Designing a minibinder against an ArsR family regulator

The site poses a problem of mixed chemistry: nonpolar side chains on neighboring helices lie beside charged and polar ones, and a binder has to accommodate both. The target is an ArsR family transcriptional regulator from Verrucomicrobiota, and the binder is a 66-residue, three-helix protein.

Target sequence: MTTAKIDLFTDKQVELSRFARSLSHPARIAIVGLLQESEKMSCSEIVEALPLAQATVSQHLKALRESGLVSGESCGTQVCYSLVPDQIRDFCSEFRKMLGQ

Starting binder: SLSAEELLAALYYILMRKYPKSPEERKERREFLKEMYGIPPDDDEGQEKAAERFKKIYEEIMKRVN

Predicted structure:
């Protein structure tokens, strides 16, 4: 590893940092907020609710799904997205502990 | 990008805005605020002020969506 940060951090700290980076985007927070309110939405429904282009929404949904914070399933010819709320709750709890709060 | 405080406040607001529909949900919200932000569950004013502050932080973040 080319940086000293790898030797200074536990596996849990690295994981929490990765989740924080994935969520530290206003657009991604907006998507998470919509999915909490509506519980399940397609990409096109999210695009209609936000001031974002479809490609931008799709990119953010991919990132949220890869991080485990959003799940997707088939609904007809589309993919519908929903939150994995236990993951978000666990992140909030651990991230606050890491910050010494 | 978001500061750590902004991220936690926004996520709390998102997760907890459904919770005060029943006595069980209200208790869970208060324990969550105690666990996450150290606000005593029996501090009604503190609990309300925190929820309002987090709502305001969330609303400011939403203005930055682009």
């Amino acid at each position: 590893m080319t940086t000293a940060k790898i030797d200074l951090f536990t596996d849990k700290q690295v994981e929490l940092s990765r989740f924080a980076r994935s969520l530290s985007h206003p657009a991604r927070i907006a998507i998470v907020g919509l999915l909490q309110e509506s519980e399940k939405m397609s990409c096109s429904e999210i695009v209609e609710a936000l001031p974002l282009a479809q490609a931008t929404v799709s990119q953010h949904l991919k990132a949220l799904r890869e991080s485990g914070l959003v799940s997707g399933e088939s609904c007809g010819t589309q993919v519908c997205y929903s939150l994995v709320p236990d993951q978000i709750r666990d992140f909030c709890s651990e991230f606050r502990k890491m910050l010494g709060q | 990008s978001l500061s750590a405080e902004e991220l936690l406040a926004a996520l709390y607001y998102i997760l907890m805005r459904k919770y005060p529909k029943s006595p069980e949900e209200r208790k869970e919200r208060r324990e969550f605020l105690k666990e996450m932000y150290g606000i005593p569950p029996d501090d009604d004013e503190g609990q309300e002020k925190a929820a309002e502050r987090f709502k305001k932080i969330y609303e400011e973040i939403m203005k930055r969506v682009n």

At the start, binder helix 1 runs from target Phe95 past Phe91 to Glu37, helix 2 meets target Arg89 and Arg96, and helix 3 covers target Pro26 and its neighbors. All structures and outcomes here are computed, with no experiment behind them. Each variant is made from, and compared with, the best design so far, called the parent. Edited positions always belong to the binder.

The binder is first changed by Met36→Asp, Gly46→Ala and Asn66→Gln, and what follows is a large predicted gain in binding. Asp36, in helix 2, gives up methionine's contact with target Cys92 but keeps the packing and backbone hydrogen bond with target Arg96, whose positive charge may suit it. Ala46 makes no lasting target contact, though it could steady helix 3, and terminal Gln66 only grazes the target. The credit cannot be divided, and all three edits are carried forward.

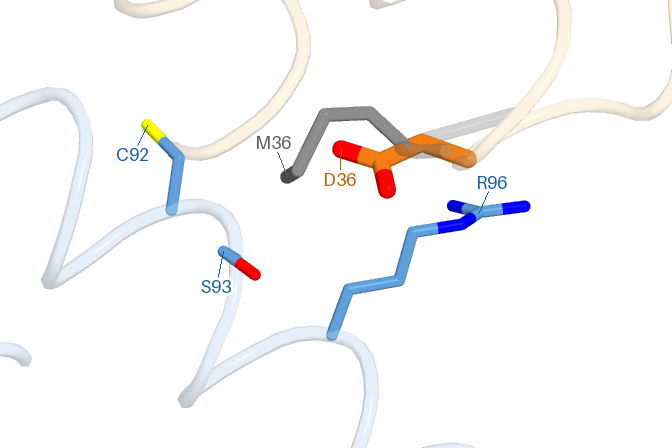
Met36→Asp beside target Cys92, Ser93 and Arg96, with the old side chain gray, the new one orange and target residues blue. In every panel, a dashed line is a polar contact in that particular model; the discussion ignores those that don't recur across predictions.

Given Ser1→Asn and Leu8→Met, binding is expected to be greatly diminished. The parent's Ser1 only brushes target Ser24, whereas Leu8, in helix 1, rests against target Cys92, Phe95 and Arg96. Flexible methionine may fill that space less well, but the variant has no reliable placement on the target to confirm this.

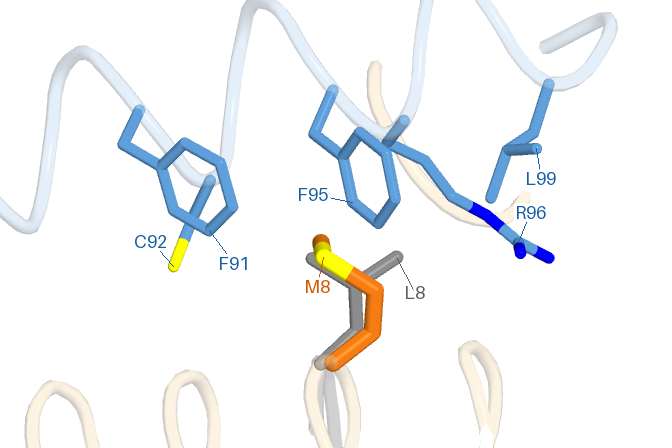
Leu8→Met near target Cys92, Phe95 and Arg96.

Predicted affinity following Phe32→Gln and Arg64→Phe turns out far lower. In the parent, Phe32 of helix 2 lies against target Arg89, and Arg64 of helix 3 against target Pro26. One position loses a nonpolar ring and the other gains one, and with the new complex uncertain, either could be responsible.

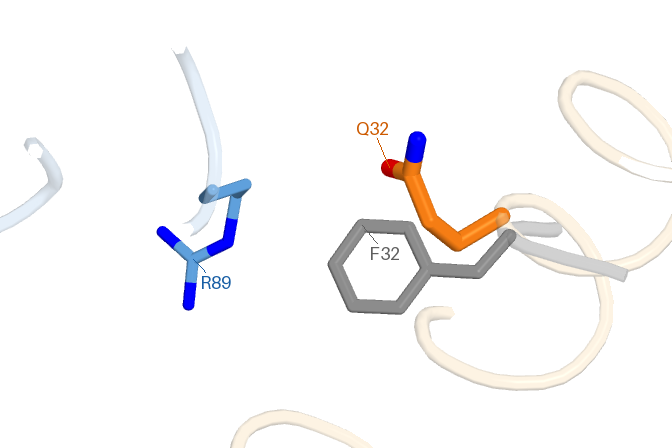
Phe32→Gln near target Arg89, with the variant overlaid on the parent's pose.

The Leu11→Tyr and Ile14→Val variant looks, in the model, like a much worse binder than the parent. In helix 1, Leu11 nestles among target Leu23, Ile29, Ile88, Phe91 and Cys92, while Ile14 covers target Val32, Gly33 and Gln36. No convincing bound arrangement emerges, perhaps because tyrosine crowds the first site or valine underfills the second.

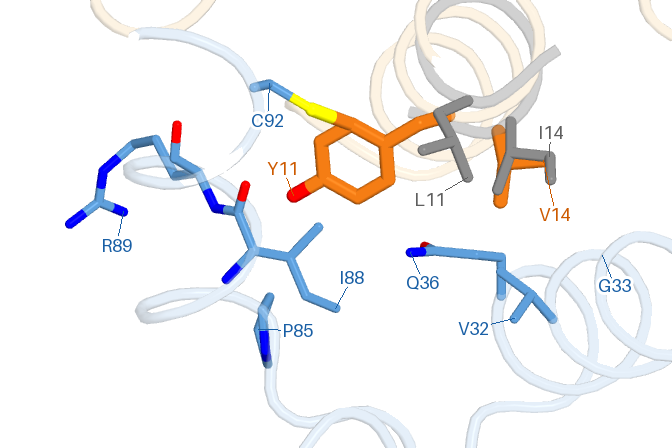
Leu11→Tyr and Ile14→Val among target Val32, Gly33, Gln36, Ile88 and Cys92.

For predicted binding, Tyr58→Phe with Ile61→Asn is highly detrimental. These helix 3 positions originally touch target Ile29 and Pro26, respectively. Polar asparagine seems a poor partner for a proline ring, although the lost tyrosine hydroxyl may also matter, and the variant's own contacts cannot be established.

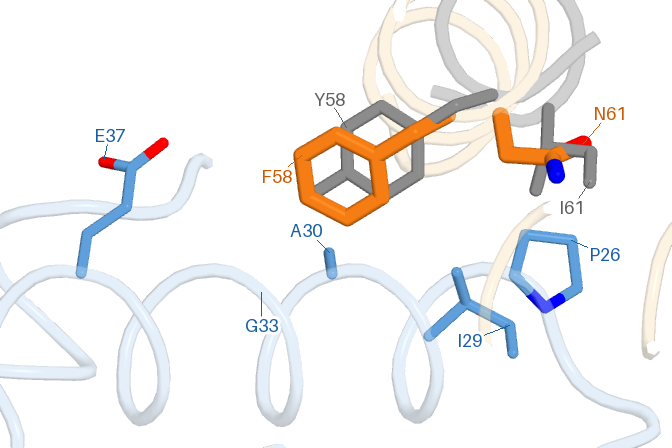
Tyr58→Phe and Ile61→Asn facing target Pro26, Ile29 and Ala30.

Summed up briefly, the prediction for Lys18→Ile with Val65→Leu is much worse. The parent's Lys18, in helix 1, leans on target Gln36, and its Val65, in helix 3, fits among target Pro26, Ala27, Pro51 and Leu52. The variant cannot be placed with confidence. Leucine may be too long for that niche, or the loss of lysine's charge may hurt.

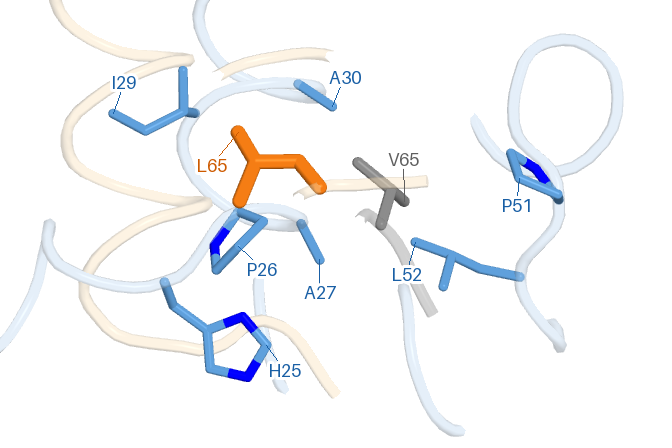
Val65→Leu overlaid on the parent's pose, near target Pro26, Ala27, Pro51 and Leu52.

The binder is next changed by Leu2→Pro, Ala4→Pro and Tyr37→Phe, and severe impairment of modelled binding follows. In the parent, the loop residue Leu2 contacts target Ser24, Pro26 and Ile29, Ala4 touches target Phe95, and Tyr37 hydrogen-bonds to target Arg96. Proline restricts the backbone and removes its amide hydrogen, while phenylalanine lacks tyrosine's hydroxyl. Without a dependable complex, the cause remains open.

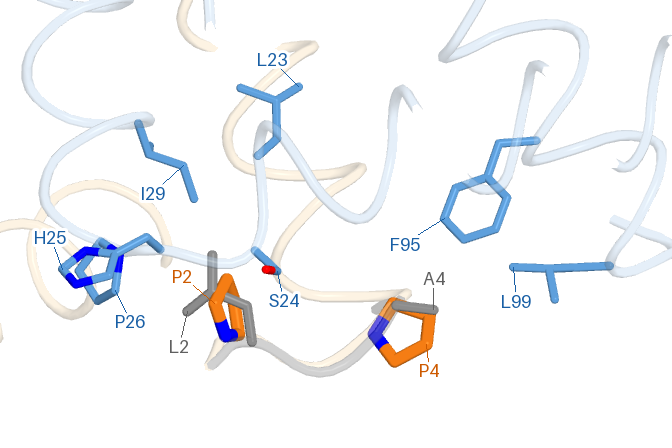
Leu2→Pro and Ala4→Pro near target Ser24, Pro26, Ile29 and Phe95.

Given Leu11→Ile and Ile14→Leu, the model expects much weaker binding and finds no trustworthy pose. Both edits preserve size and nonpolar character while moving a branch point. This suggests that helix 1 needs a particular shape against target Phe91 and Cys92, against target Val32 and Gly33, or at both places.

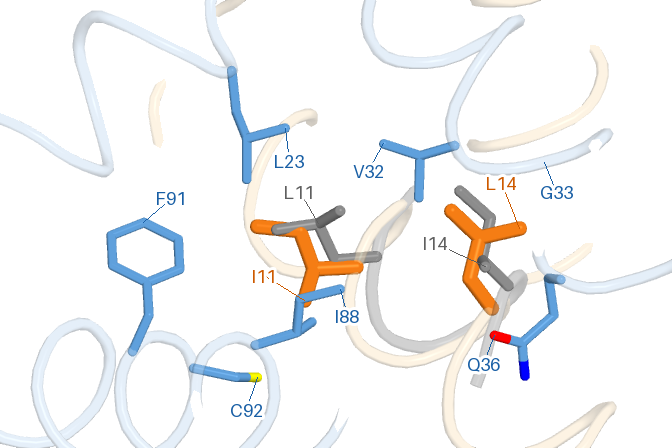
Leu11→Ile and Ile14→Leu among target Leu23, Val32, Gly33, Phe91 and Cys92.

Computed affinity following Pro20→Gly and Met62→Leu turns out higher. In helix 3, Leu62 keeps methionine's contact with target Ala30 but leaves target Ile29, which gains binder Ile61 as a partner and loses binder Leu11. Binder Arg17 also adds a hydrogen bond to target Gln36. Loop position 20 has no persistent target contact, yet glycine could help the helices settle, so neither edit alone earns the credit. Both enter the parent.

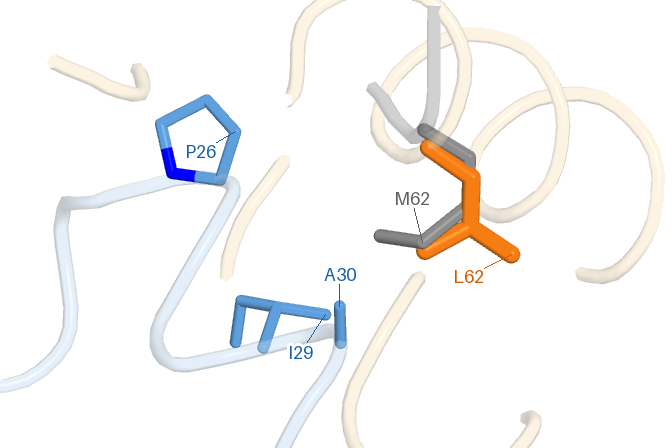
Met62→Leu beside target Pro26, Ile29 and Ala30.

The Leu15→Ile, Tyr19→Phe and Val65→Gly variant looks like a far poorer binder in prediction, with no clear position on the target. In the parent's helix 1, Leu15 meets target Ile88, Arg89 and Cys92, while Tyr19 skims target Asp86. Glycine removes the side chain that fills the niche by target Pro51, a plausible cost, though altered branching at position 15 could contribute.

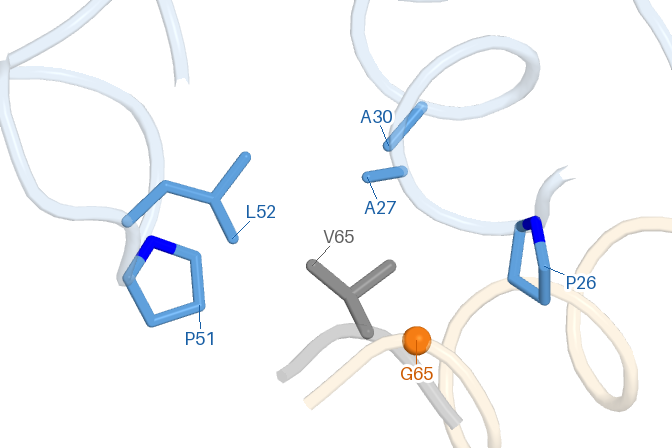
Val65→Gly near target Pro26, Ala27, Pro51 and Leu52.

For modelled binding, Leu7→Gln with Tyr12→Asn in helix 1 is detrimental. Gln7 stays against target Ala20 and Leu23 and hydrogen-bonds to the Ala20 backbone, but loses target Phe91. Asn12 hardly reaches target Cys92, where tyrosine lay against both Cys92 and Arg96. Elsewhere, binder Ala4 gains target Leu99 and binder Leu2 loses target Ile29. The new contacts apparently do not repay the lost packing.

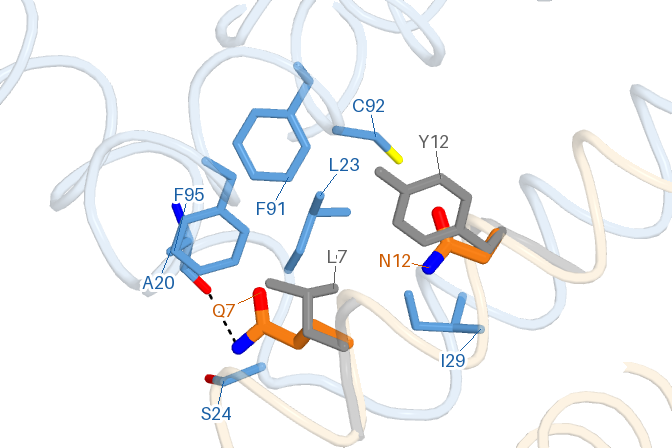
Leu7→Gln and Tyr12→Asn near target Ala20, Leu23, Phe91 and Cys92.

In a word, the forecast for Arg17→His with Tyr37→Ser is worse. Arg17, in helix 1, forms a salt bridge with target Glu37 and hydrogen bonds to target Gln36 and the Gly33 backbone, whereas histidine makes only glancing contact. In helix 2, Ser37 loses tyrosine's hydrogen bond and packing with target Arg96. Both replacements seem too short for these partners.

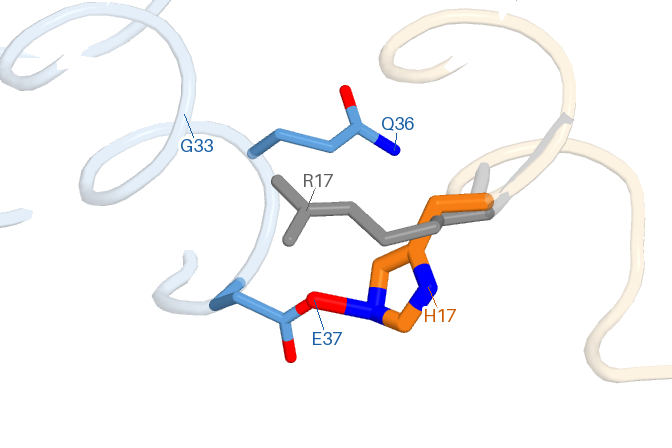
Arg17→His beside target Gly33, Gln36 and Glu37.

The binder is changed by Ala4→Pro and Phe32→Leu, and the predicted result is enhanced binding. Pro4 still touches target Phe95 and Leu32 still touches target Arg89, so the contacts do not explain the gain. Proline is often comfortable at the start of a helix, as here, which suggests that the earlier setback involving Ala4→Pro owed more to its companion edits. Pro4 and Leu32 are both carried forward.

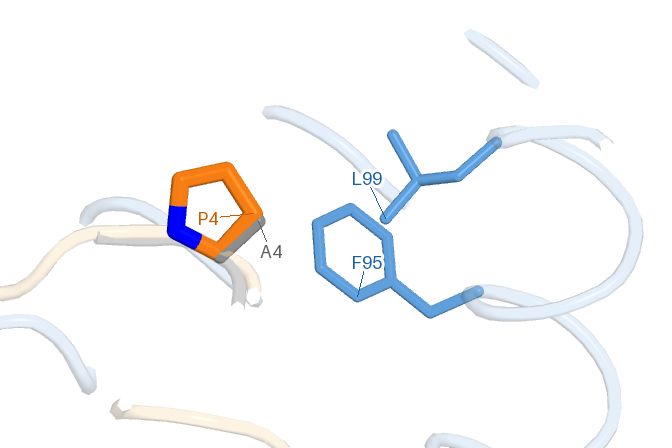
Ala4→Pro beside target Phe95 and Leu99.

Given Asp36→His and Gln66→Asn, binding is expected to diminish. His36 retains the backbone hydrogen bond to target Arg96 and meets target Ser93, but loses the Arg96 packing and the salt bridge that Asp36 makes with target Arg89 in this parent. Asn66 loosens its contact with target Pro51. Binder Tyr12 also leaves target Arg96, and binder Arg17 loses its bond to target Gln36. Removing a negative charge between two arginines is a plausible part of the cost.

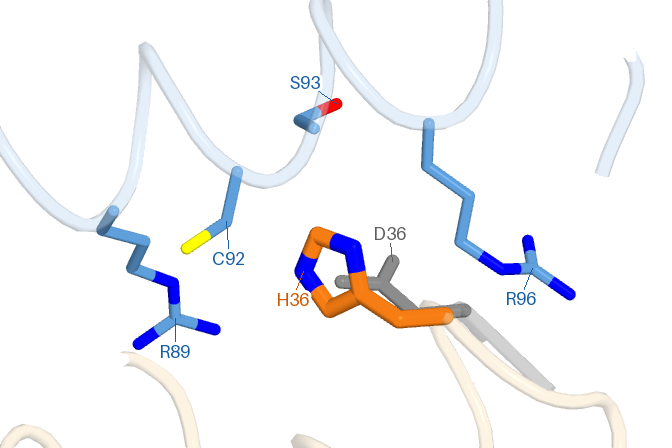
Asp36→His among target Arg89, Cys92, Ser93 and Arg96.

Predicted affinity following Ile61→Leu and Val65→Leu comes out lower. Leu61 loses target Ile29 and scarcely meets Pro26, while Leu65 loses target Leu52. Binder Leu2 also gives up its backbone hydrogen bond with target Ser24 and its contact with Ile29. The beta-branched originals appear to fit this surface more closely.

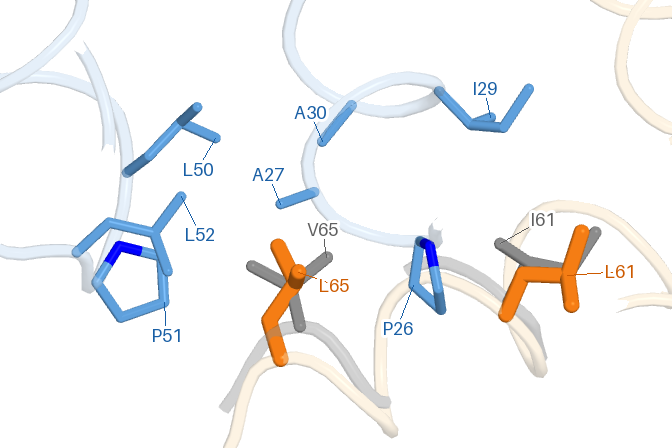
Ile61→Leu and Val65→Leu facing target Pro26, Ile29, Pro51 and Leu52.

The Glu35→Ala and Tyr58→Glu variant looks like a weaker binder than the parent in the model. Ala35, in helix 2, cannot keep glutamate's salt bridge with target Arg89, and Glu58 does not replace tyrosine's packing against target Ile29. Binder Arg17 also loses its hydrogen bonds and its packing against target Glu37, so the cost may extend beyond the edited sites.

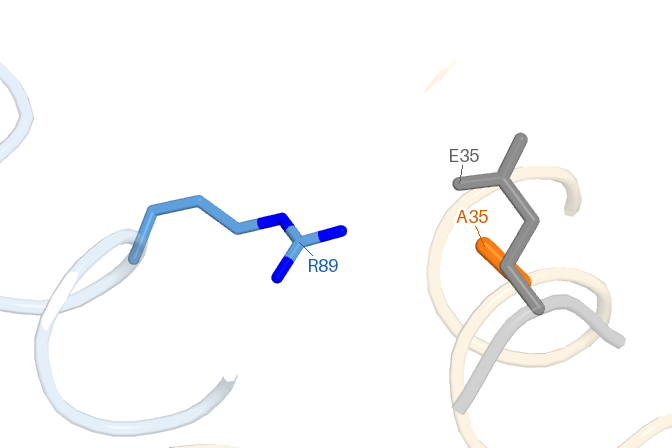
Glu35→Ala beside target Arg89.

For predicted binding, the combination of Arg17→His, Asp36→Glu and Val65→Leu is strongly detrimental. His17 touches target Glu37 without arginine's salt bridge or hydrogen bonds, and Leu65 again misses target Leu52. Glu36 keeps the backbone bond to target Arg96 but rests on target Ser93 and no longer pairs with Arg89, suggesting that length matters there as well as charge.

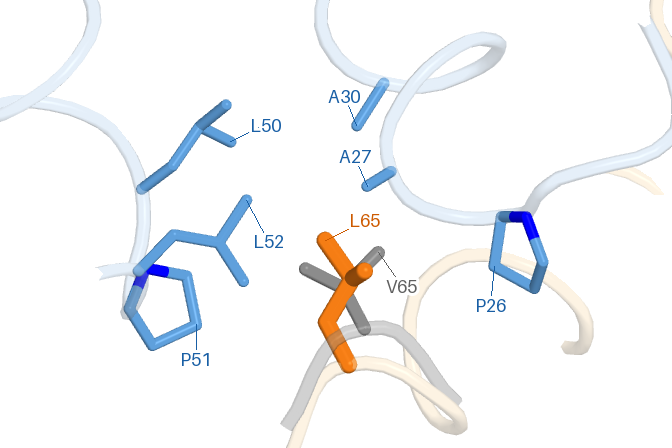
Val65→Leu near target Pro26, Ala27, Pro51 and Leu52.

The best design overall is the parent produced by Ala4→Pro and Phe32→Leu, which also carries Pro20→Gly, Met36→Asp, Gly46→Ala, Met62→Leu and Asn66→Gln. Its interface is modelled with confidence, and it is predicted to bind far better than the starting design.

Best design: SLSPEELLAALYYILMRKYGKSPEERKERRELLKEDYGIPPDDDEAQEKAAERFKKIYEEILKRVQ

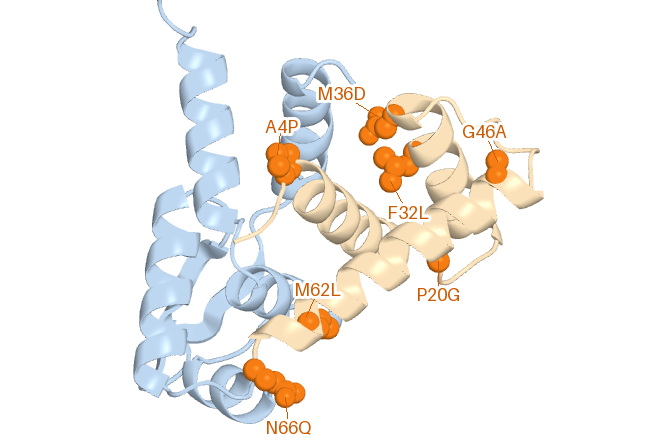
The whole complex, with the target pale blue, the binder pale orange and side chains that differ from the start shown as orange spheres.

The predictions favor a closely fitted nonpolar core. On helix 1, that means leucines at 7, 8, 11 and 15 against the target helix bearing Ile88, Phe91 and Phe95, with binder Tyr12 and Ile14 alongside. On helix 3, it means Tyr58, Ile61, Leu62 and a compact Val65 over target Pro26, Ile29, Ala30 and the Pro51 loop, supported by binder Leu2. Around this core, they favor complementary charges of suitable length: binder Arg17 for target Glu37, and binder Glu35 and Asp36 for target Arg89, with binder Tyr37 against target Arg96.

Because every variant combines edits, advice on single positions remains an inference. The predictions nevertheless argue against making the packing residues polar, shortening Arg17 or Tyr37, or removing the acidic side chains at 35 and 36. They also discourage treating leucine, isoleucine and valine as interchangeable at binder positions 11, 14, 61 and 65.